Mutating a nanobody against a bacterial cupin domain protein, one mutant at a time

The target is a cupin domain-containing protein from a Trueperaceae bacterium, and the sequence shown may be only one domain of it.

Target sequence: MSLTRYDLAAAFAPSESGASRKLLISAPGLKVLYLSLMPGQGMPVHNHPGCTVTIQGMVGEATVWLEGEAHRLTSQELVTFSGELSVSPRNLSDAPAGVLISLVEAPMSTP

Starting nanobody (the first parent sequence): DVQLQASGGGSVQAGGSLRLSCVASQNISSFLGMGWYRQVPGSQRERVALIDDSTTEYAGSVEGRFTISRDNAKNSIYLQMNNLKPEDSAVYYCRAYLGGSYWGQGTQVTVSS

The predicted pose of the binder on its target:
């Protein structure tokens, strides 16, 4: 039995030089990363085919652009959506923001 | 480096209207978002309105009275301010988000009772 512990407060690391992505977990069917953004930073529009995506607000206020619509996300809020949708997490606020992102591969349908 | 030029401030009586303009030095279609902020002396700047692709958002104190809009052909955003109140008096700043965030110089709005 093994348990790996992650300090999410320590994962929050906004940088003036660009968006900060820390891959915390990379396992079969699961990736978890911490994204830290200064105001004006964000990820390019992208998607995650074959996955269910969760984004949890950790620090400050993030904006989750999803298929042309903006969704504000603060701490203790969680959103989930199909990885087929186009997404861009952004910081359109006054302060650094941190979000925790999980990418979970969809279960295969058994024939 | 983004340069923003805000204009359109002035003095009006309560109940009046003003329209602010903000012109960017480059194509705003590439921006993550733009917005209007305001500041009363001694306070922090507060976000009044935000616009990105198809989404607009307003502070509760101005919702229904203010409208933010964008004209990509003119590299501009606007703030239409209707039914102005004395508490709307402030310096108004436009802001753009592109890799970092950028501010225009302020334009004064003064609403007298």
């Amino acid at each position: 039995m093994s348990l790996t512990r992650y300090d999410l407060a320590a994962a929050f690391a906004p940088s003036e030089s660009g968006a900060s992505r820390k891959l915390l977990i990379s396992a079969p069917g699961l990736k978890v990363l911490y994204l830290s953004l200064m105001p004006g930073q964000g990820m390019p529009v992208h998607n995650h085919p074959g996955c269910t995506v969760t984004i949890q607000g950790m620090v400050g206020e993030a904006t989750v652009w999803l298929e042309g619509e903006a969704h504000r996300l603060t701490s203790q809020e969680l959103v989930t959506f199909s990885g087929e949708l186009s997404v861009s997490p952004r910081n359109l606020s006054d302060a650094p923001a941190g979000v925790l992102i999980s990418l979970v591969e969809a279960p295969m349908s058994t024939p | 480096d983004v340069q923003l030029q805000a204009s359109g401030g002035g003095s009006v009586q309560a109940g009046g209207s003003l329209r602010l303009s903000c012109v960017a030095s480059q194509n705003i279609s590439s921006f993550l978002g733009m917005g209007w902020y305001r500041q009363v002396p001694g306070s922090q700047r507060e976000r009044v309105a935000l616009i990105d692709d198809s989404t607009t958002e307003y502070a509760g104190s101005v919702e229904g009275r203010f409208t933010i809009s964008r004209d990509n052909a003119k590299n501009s955003i606007y703030l239409q301010m209707n039914n102005l109140k004395p508490e709307d008096s402030a310096v108004y700043y436009c802001r753009a988000y592109l890799g970092g965030s950028y501010w225009g110089q302020g334009t004064q709005v003064t609403v007298s009772s």

Every binding call below rests on interface scores from predicted structures, so poses and outcomes alike are computed, not measured. Residue numbers simply count along each chain.

The first mutant was R95Y+L98S, both in CDR3 of the binder. In our computational screen, R95Y+L98S was predicted to weaken binding, by a large margin, so the parent sequence stayed as it was. In the parent, binder R95 formed a salt bridge with target D94 and hydrogen-bonded to the backbone of target S93, while L98 only grazed target G40. Neither new residue was placed reliably in the model. Tyrosine carries no positive charge to offer D94, which may explain the drop, though L98S came along and can't be excluded.

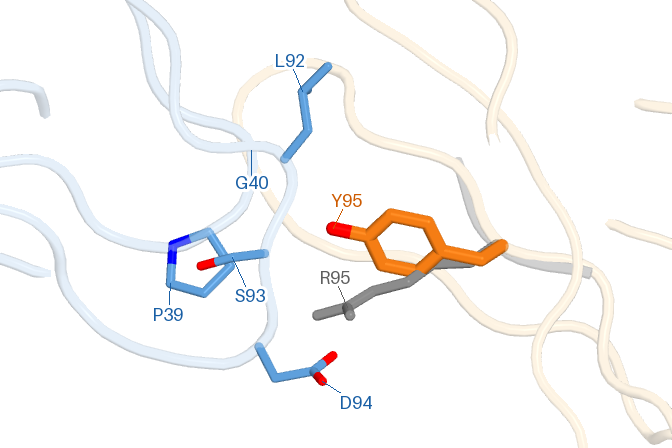
R95Y near target residues P39, G40, L92, S93 and D94, with the old side chain in gray, the new one in orange and the target in blue. Throughout, dashed lines are the polar contacts of just the one model drawn; the text follows the consensus of the predictions, so the two can differ.

Next was T55S, in CDR2. Versus the parent sequence, the T55S variant was probably an equally good binder, and it was not carried forward. T55 hydrogen-bonded to the backbone of target A70 and also packed against that alanine. S55 kept the hydrogen bond but lost the packing. Serine is threonine minus a methyl group, so the likely reading is that the shared hydroxyl mattered more here than the methyl.

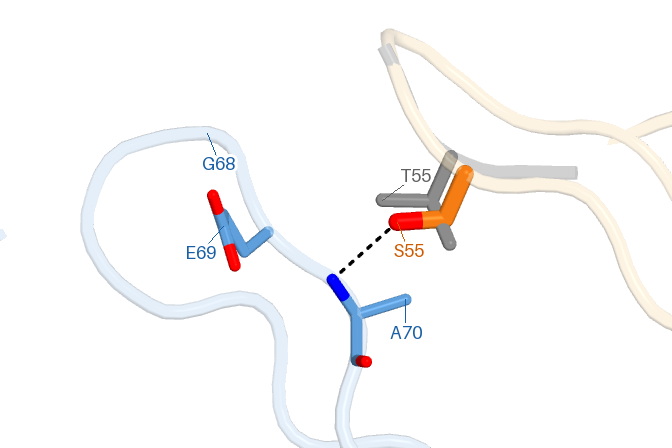
T55S beside target residues G68, E69 and A70.

Then came G100N, near the end of CDR3. G100N was likely a wash according to the model, and the parent sequence was kept. G100 made only light contact with target P39 and G40. N100 touched the same two just as lightly and added a faint contact with target E16, while binder Y37, a framework residue, lost its packing against target D94. An uncharged, mid-sized side chain seems to be tolerated at this spot without earning much.

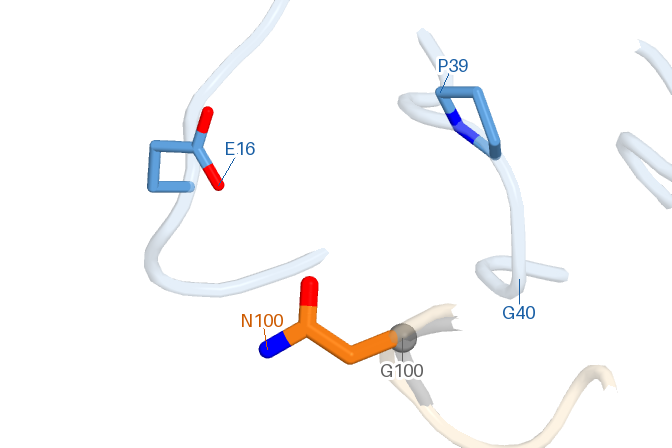
G100N with target residues E16, P39 and G40.

R95N put a different residue at position 95, this time alone. Computationally, the binder carrying R95N bound unfavorably compared with the parent sequence, and the gap was large, so R95 stayed. The salt bridge to target D94 and the hydrogen bond to the S93 backbone were both at stake, and the model gave no trustworthy placement for N95. Asparagine is polar but neutral, so polarity alone probably can't replace arginine's positive charge next to an aspartate.

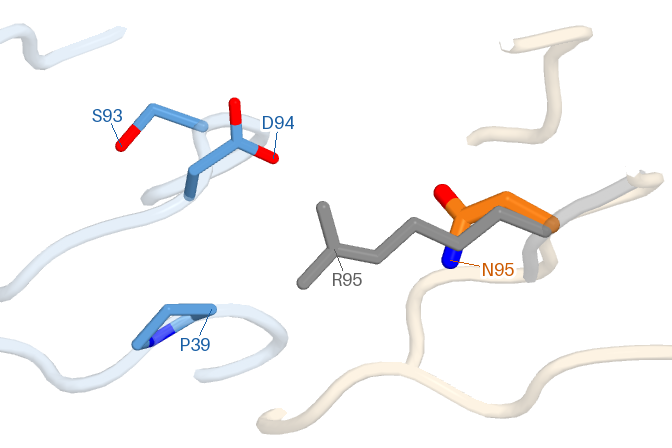
R95N near target residues P39, S93 and D94.

L50I is about as conservative as a mutation gets. Tried L50I in CDR2; predicted binding to the target dropped, per model, by a plain but not huge amount, and the parent sequence kept its leucine. L50 packed against target L92, one nonpolar side chain on another. I50 could not be placed with confidence. The two residues are isomers with much the same greasiness, so the shape of the side chain is the likelier issue.

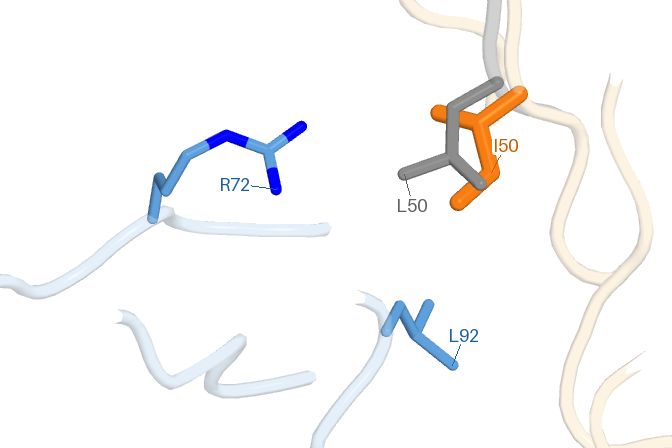
L50I with target residues R72 and L92.

G33S+Y97E combined a CDR1 mutation with a CDR3 one. G33S+Y97E was predicted to weaken binding, again by a lot, and neither mutation was kept. G33 barely met target L92. Y97 did far more, packing across target P39, G40 and L92 and hydrogen-bonding to the L92 backbone. Neither replacement had a dependable position in the model. Glutamate swaps an aromatic ring for a charged chain, a poor match for a nonpolar surface, so Y97E is the natural suspect, but the pair was never split.

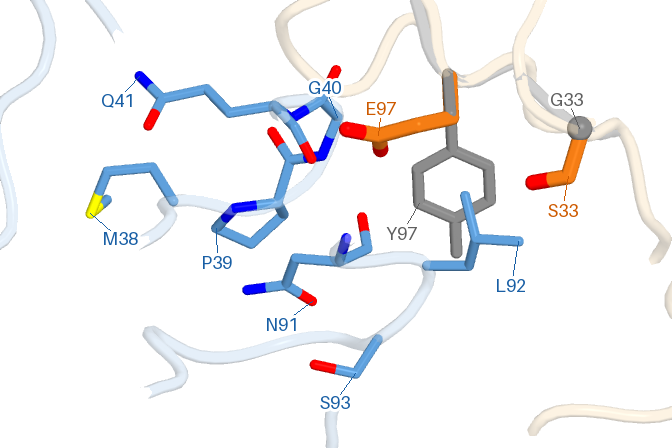
G33S and Y97E around target residues M38, P39, G40, Q41, N91, L92 and S93.

G100Y returned to the CDR3 glycine that had already been tried as asparagine. In our computational screen, G100Y was predicted to weaken binding severely, and the parent sequence was retained. The glycine's light touches on target P39 and G40 gave way to a tyrosine the model couldn't settle. Since asparagine was tolerated here, bulk is the likeliest objection: a large ring has to find room where there had been no side chain at all.

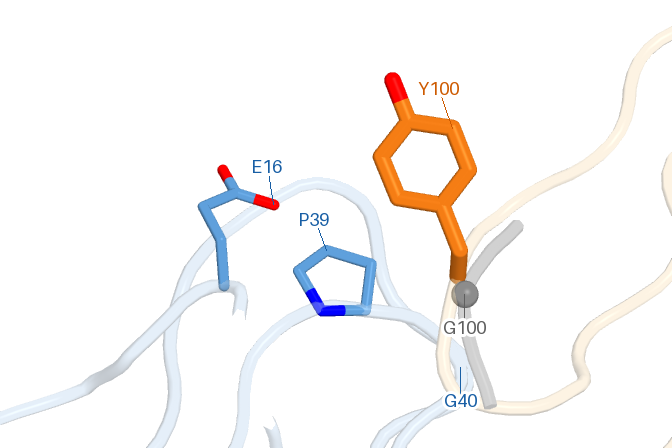
G100Y with target residues E16, P39 and G40.

S54R+G99T paired a CDR2 mutation with a CDR3 one. Versus the parent sequence, the S54R+G99T variant was probably an equally good binder, so nothing was carried forward. S54 hydrogen-bonded to the backbone of target G68. R54 reached the backbones of both E67 and G68 and packed on G68 as well. On the other side, G99 had shared a backbone-to-backbone hydrogen bond with target G40, and T99 kept only faint contact with G40 and Q41. A gain and a loss may have cancelled out, but the pair doesn't let us separate them.

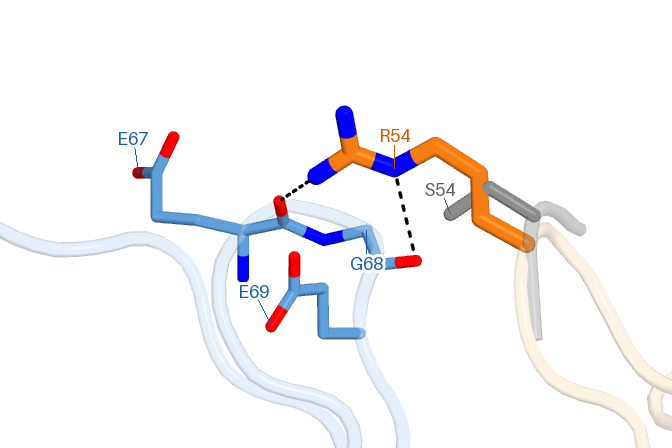
S54R near target residues E67, G68 and E69.

Y97F+L98K changed two neighbors in CDR3. Y97F+L98K was likely an improvement, and a large one by the model's reckoning, so both mutations went into the new parent sequence. F97 kept the packing on target P39, G40 and L92 but gave up the tyrosine's hydrogen bond to the L92 backbone. K98 grazed G40 much as L98 had. Elsewhere, binder L32 began packing on target Q41, while Y37 lost its contacts with D94 and R47 lost its hydrogen bond to the L92 backbone. The ring evidently can do its packing without the hydroxyl, but the contact list shows more losses than gains and doesn't explain the size of the jump. Nor does it say which mutation deserves the credit.

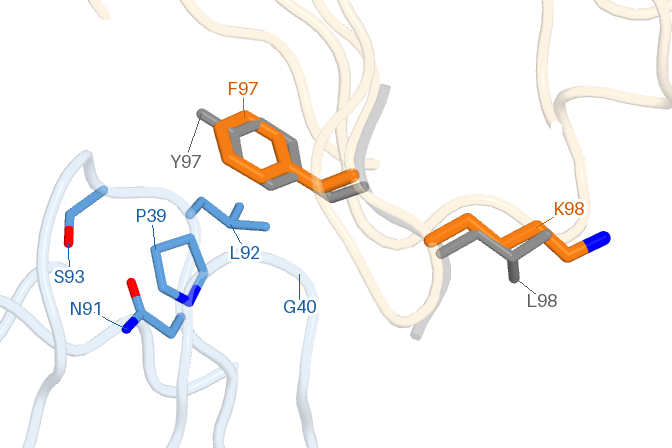
Y97F and L98K with target residues P39, G40, N91, L92 and S93.

L50W tested the CDR2 leucine again, now with a much larger residue. Computationally, the binder carrying L50W bound unfavorably compared with the parent sequence, by a wide margin, and L50 stayed. The packing on target L92 was again what was at risk, and the tryptophan had no reliable pose. Isoleucine, similar in size to leucine, had also been predicted worse, so this site seems fussy about both shape and bulk, even among nonpolar residues.

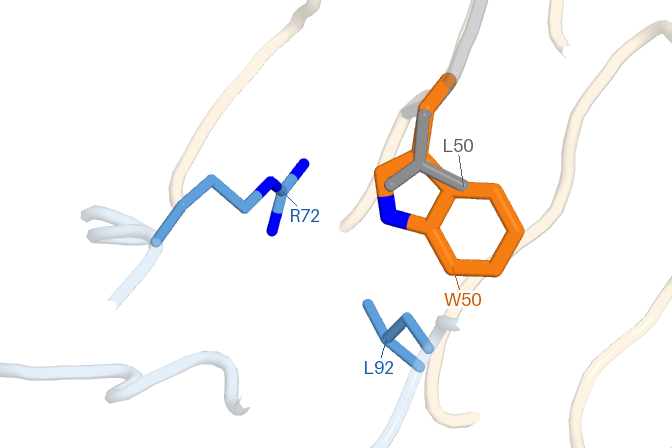
L50W with target residues R72 and L92.

L32Q went into CDR1. Tried L32Q; predicted binding to the target dropped sharply, per model, and the parent sequence kept L32. The leucine packed on target Q41 and R90, and its backbone hydrogen-bonded to R90. Q32 kept that backbone bond and gained a side-chain hydrogen bond to the G40 backbone, but lost the packing. Glutamine is about as long as leucine but polar, so nonpolar contact probably counted for more here than one extra hydrogen bond.

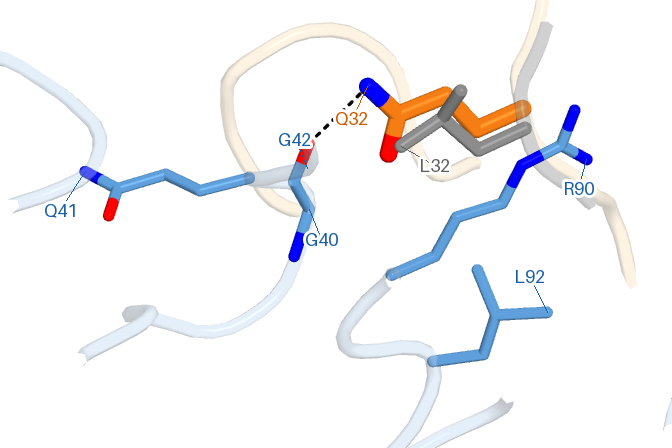
L32Q among target residues G40, Q41, G42, R90 and L92.

L32F kept position 32 nonpolar but made it aromatic. L32F was predicted to improve binding, by a plain margin, and F32 joined the parent sequence. Where leucine had packed on target Q41 and R90, phenylalanine covered G40, Q41, G42 and R90. R47 also regained its hydrogen bond to the L92 backbone, and D53 packed on G68. A broad, flat ring offers more surface than leucine, which fits the wider contact.

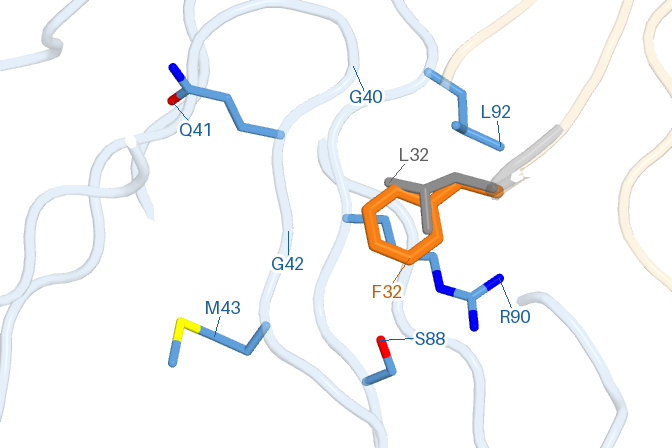
L32F among target residues G40, Q41, G42, M43, S88, R90 and L92.

D52V replaced a charged CDR2 residue with a small nonpolar one. In our computational screen, D52V was predicted to strengthen binding, and by a large step, so V52 was carried forward. That is surprising on paper: D52 had a salt bridge with target R72 and packed on L92, whereas V52 simply packed on A70. The model also dropped L50's packing on R72, D53's packing on G68 and S54's hydrogen bond to the G68 backbone. Valine against alanine is a sensible nonpolar match, and binder E57 could still pair with R72, but the contacts alone don't account for so large a gain.

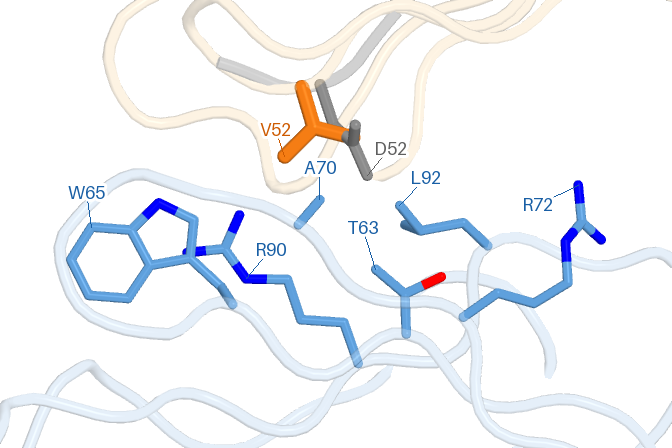
D52V with target residues T63, W65, A70, R72, R90 and L92.

G99R+G100P replaced two adjacent CDR3 glycines. Versus the parent sequence, the G99R+G100P variant was probably the weaker binder, by a plain margin, and both glycines stayed. R99 still made the backbone-to-backbone hydrogen bond with target G40, and P100 touched P39 and G40 as lightly as G100 had. The listed contacts therefore don't explain the drop. Proline stiffens a backbone where glycine leaves it flexible, which may matter, but the arginine is an equally open suspect.

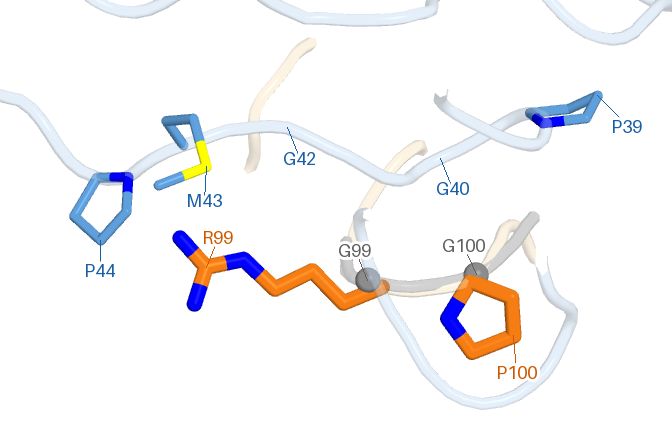
G99R and G100P near target residues P39, G40, G42, M43 and P44.

G33V+E57D touched CDR1 and CDR2 together. G33V+E57D was likely a setback, and a severe one in the predictions, so the parent sequence was unchanged. G33 only brushed target L92, while E57 held a salt bridge with target R72. Neither V33 nor D57 was placed dependably. Aspartate has the same charge as glutamate but is shorter, so it may not reach R72 as well; valine also adds bulk where glycine had none, and the two effects can't be told apart.

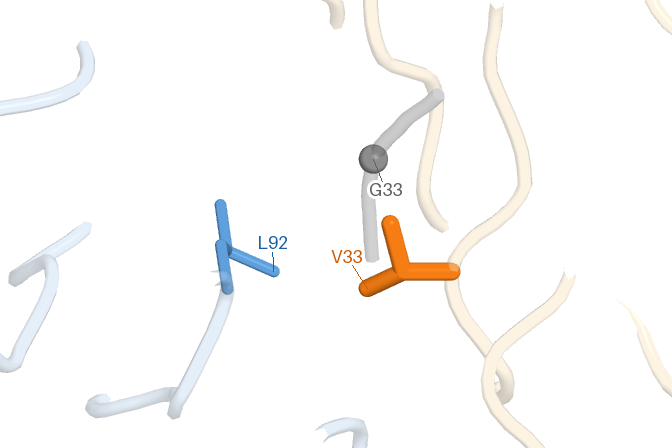
G33V beside target residue L92.

F32T+D53I changed one residue in CDR1 and one in CDR2. Computationally, the binder carrying F32T+D53I bound unfavorably compared with the parent sequence, by a plain margin, and neither mutation was adopted. T32 kept the backbone hydrogen bond to target R90, packed on G40, R90 and L92, and hydrogen-bonded to the G40 backbone, but lost the ring's packing on Q41 and G42. I53 packed on W65 and R90 in place of D53's hydrogen bond to W65. Nearby, V52 and T55 shifted from A70 to W65, and R47 lost its salt bridge with target E61. Losing the aromatic surface at 32 is a plausible cause, though D53I may share the blame.

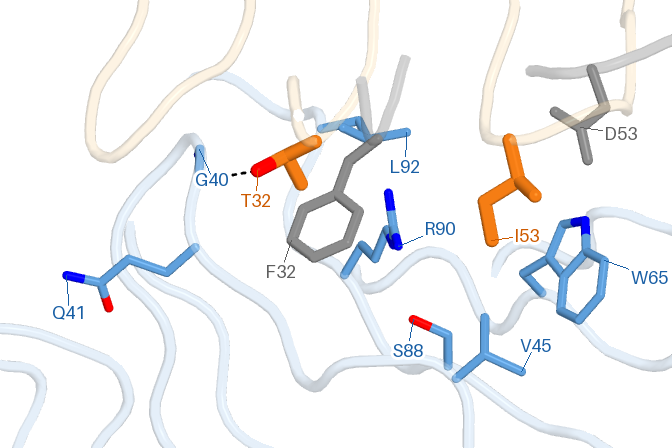
F32T and D53I among target residues G40, Q41, V45, W65, S88, R90 and L92.

T55Y+F97Y put tyrosines in CDR2 and CDR3, the second restoring the original residue. Tried T55Y+F97Y; predicted binding to the target dropped, per model, by a plain amount, and the parent sequence was kept. Y55 still packed on target A70 but lost threonine's hydrogen bond to the A70 backbone. Y97 packed on G40 and L92 like F97 and regained the L92 backbone hydrogen bond. Y37 also regained its hydrogen bond to D94, but R47 lost its salt bridge with E61. Tyrosine's bulk at 55 may be the problem, yet the return to Y97 can't be cleared.

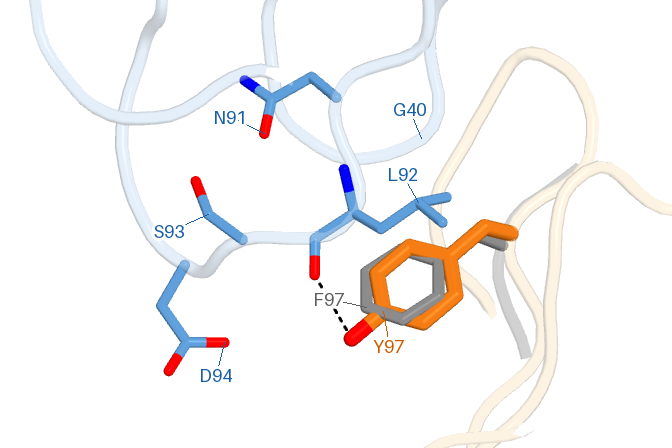
F97Y near target residues G40, N91, L92, S93 and D94.

That leaves the parent carrying L32F, D52V, Y97F and L98K as the overall best, predicted to bind far better than the starting nanobody. Whether it really binds is unknown.

Best design: DVQLQASGGGSVQAGGSLRLSCVASQNISSFFGMGWYRQVPGSQRERVALIVDSTTEYAGSVEGRFTISRDNAKNSIYLQMNNLKPEDSAVYYCRAFKGGSYWGQGTQVTVSS

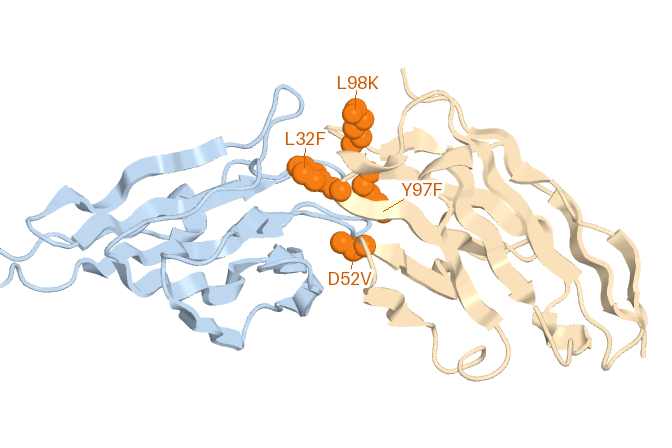
The whole complex, with the target in pale blue, the binder in pale orange and the side chains that differ from the start shown as orange spheres.

So what does this target seem to want from a binder? The predictions favor a nonpolar, preferably aromatic residue at 32 to cover target G40, Q41, G42 and R90; glutamine was much worse, and threonine was worse in a pair. They favor leucine at 50 against L92, with neither isoleucine nor tryptophan a good substitute. Valine at 52 was a clear predicted gain beside A70, despite the lost salt bridge. At 55, a small hydroxyl residue suits the A70 backbone, and threonine and serine scored alike. Arginine at 95 looks important for its charge opposite D94, and glutamate at 57 is the sensible partner for R72, though its only test was in a pair.

At 97, an aromatic ring over G40 and L92 looks right. Phenylalanine sits in the best design, but its edge over tyrosine was never isolated, and neither was lysine's contribution at 98. Keep 100 small: asparagine was tolerated, tyrosine was not. Be wary of side chains at 33 and of changing 99 and 100 together, since those mutants scored worse for reasons the pairs don't resolve. More broadly, an added hydrogen bond did not reliably make up for lost nonpolar packing, so check what a polar mutation gives up before counting what it gains.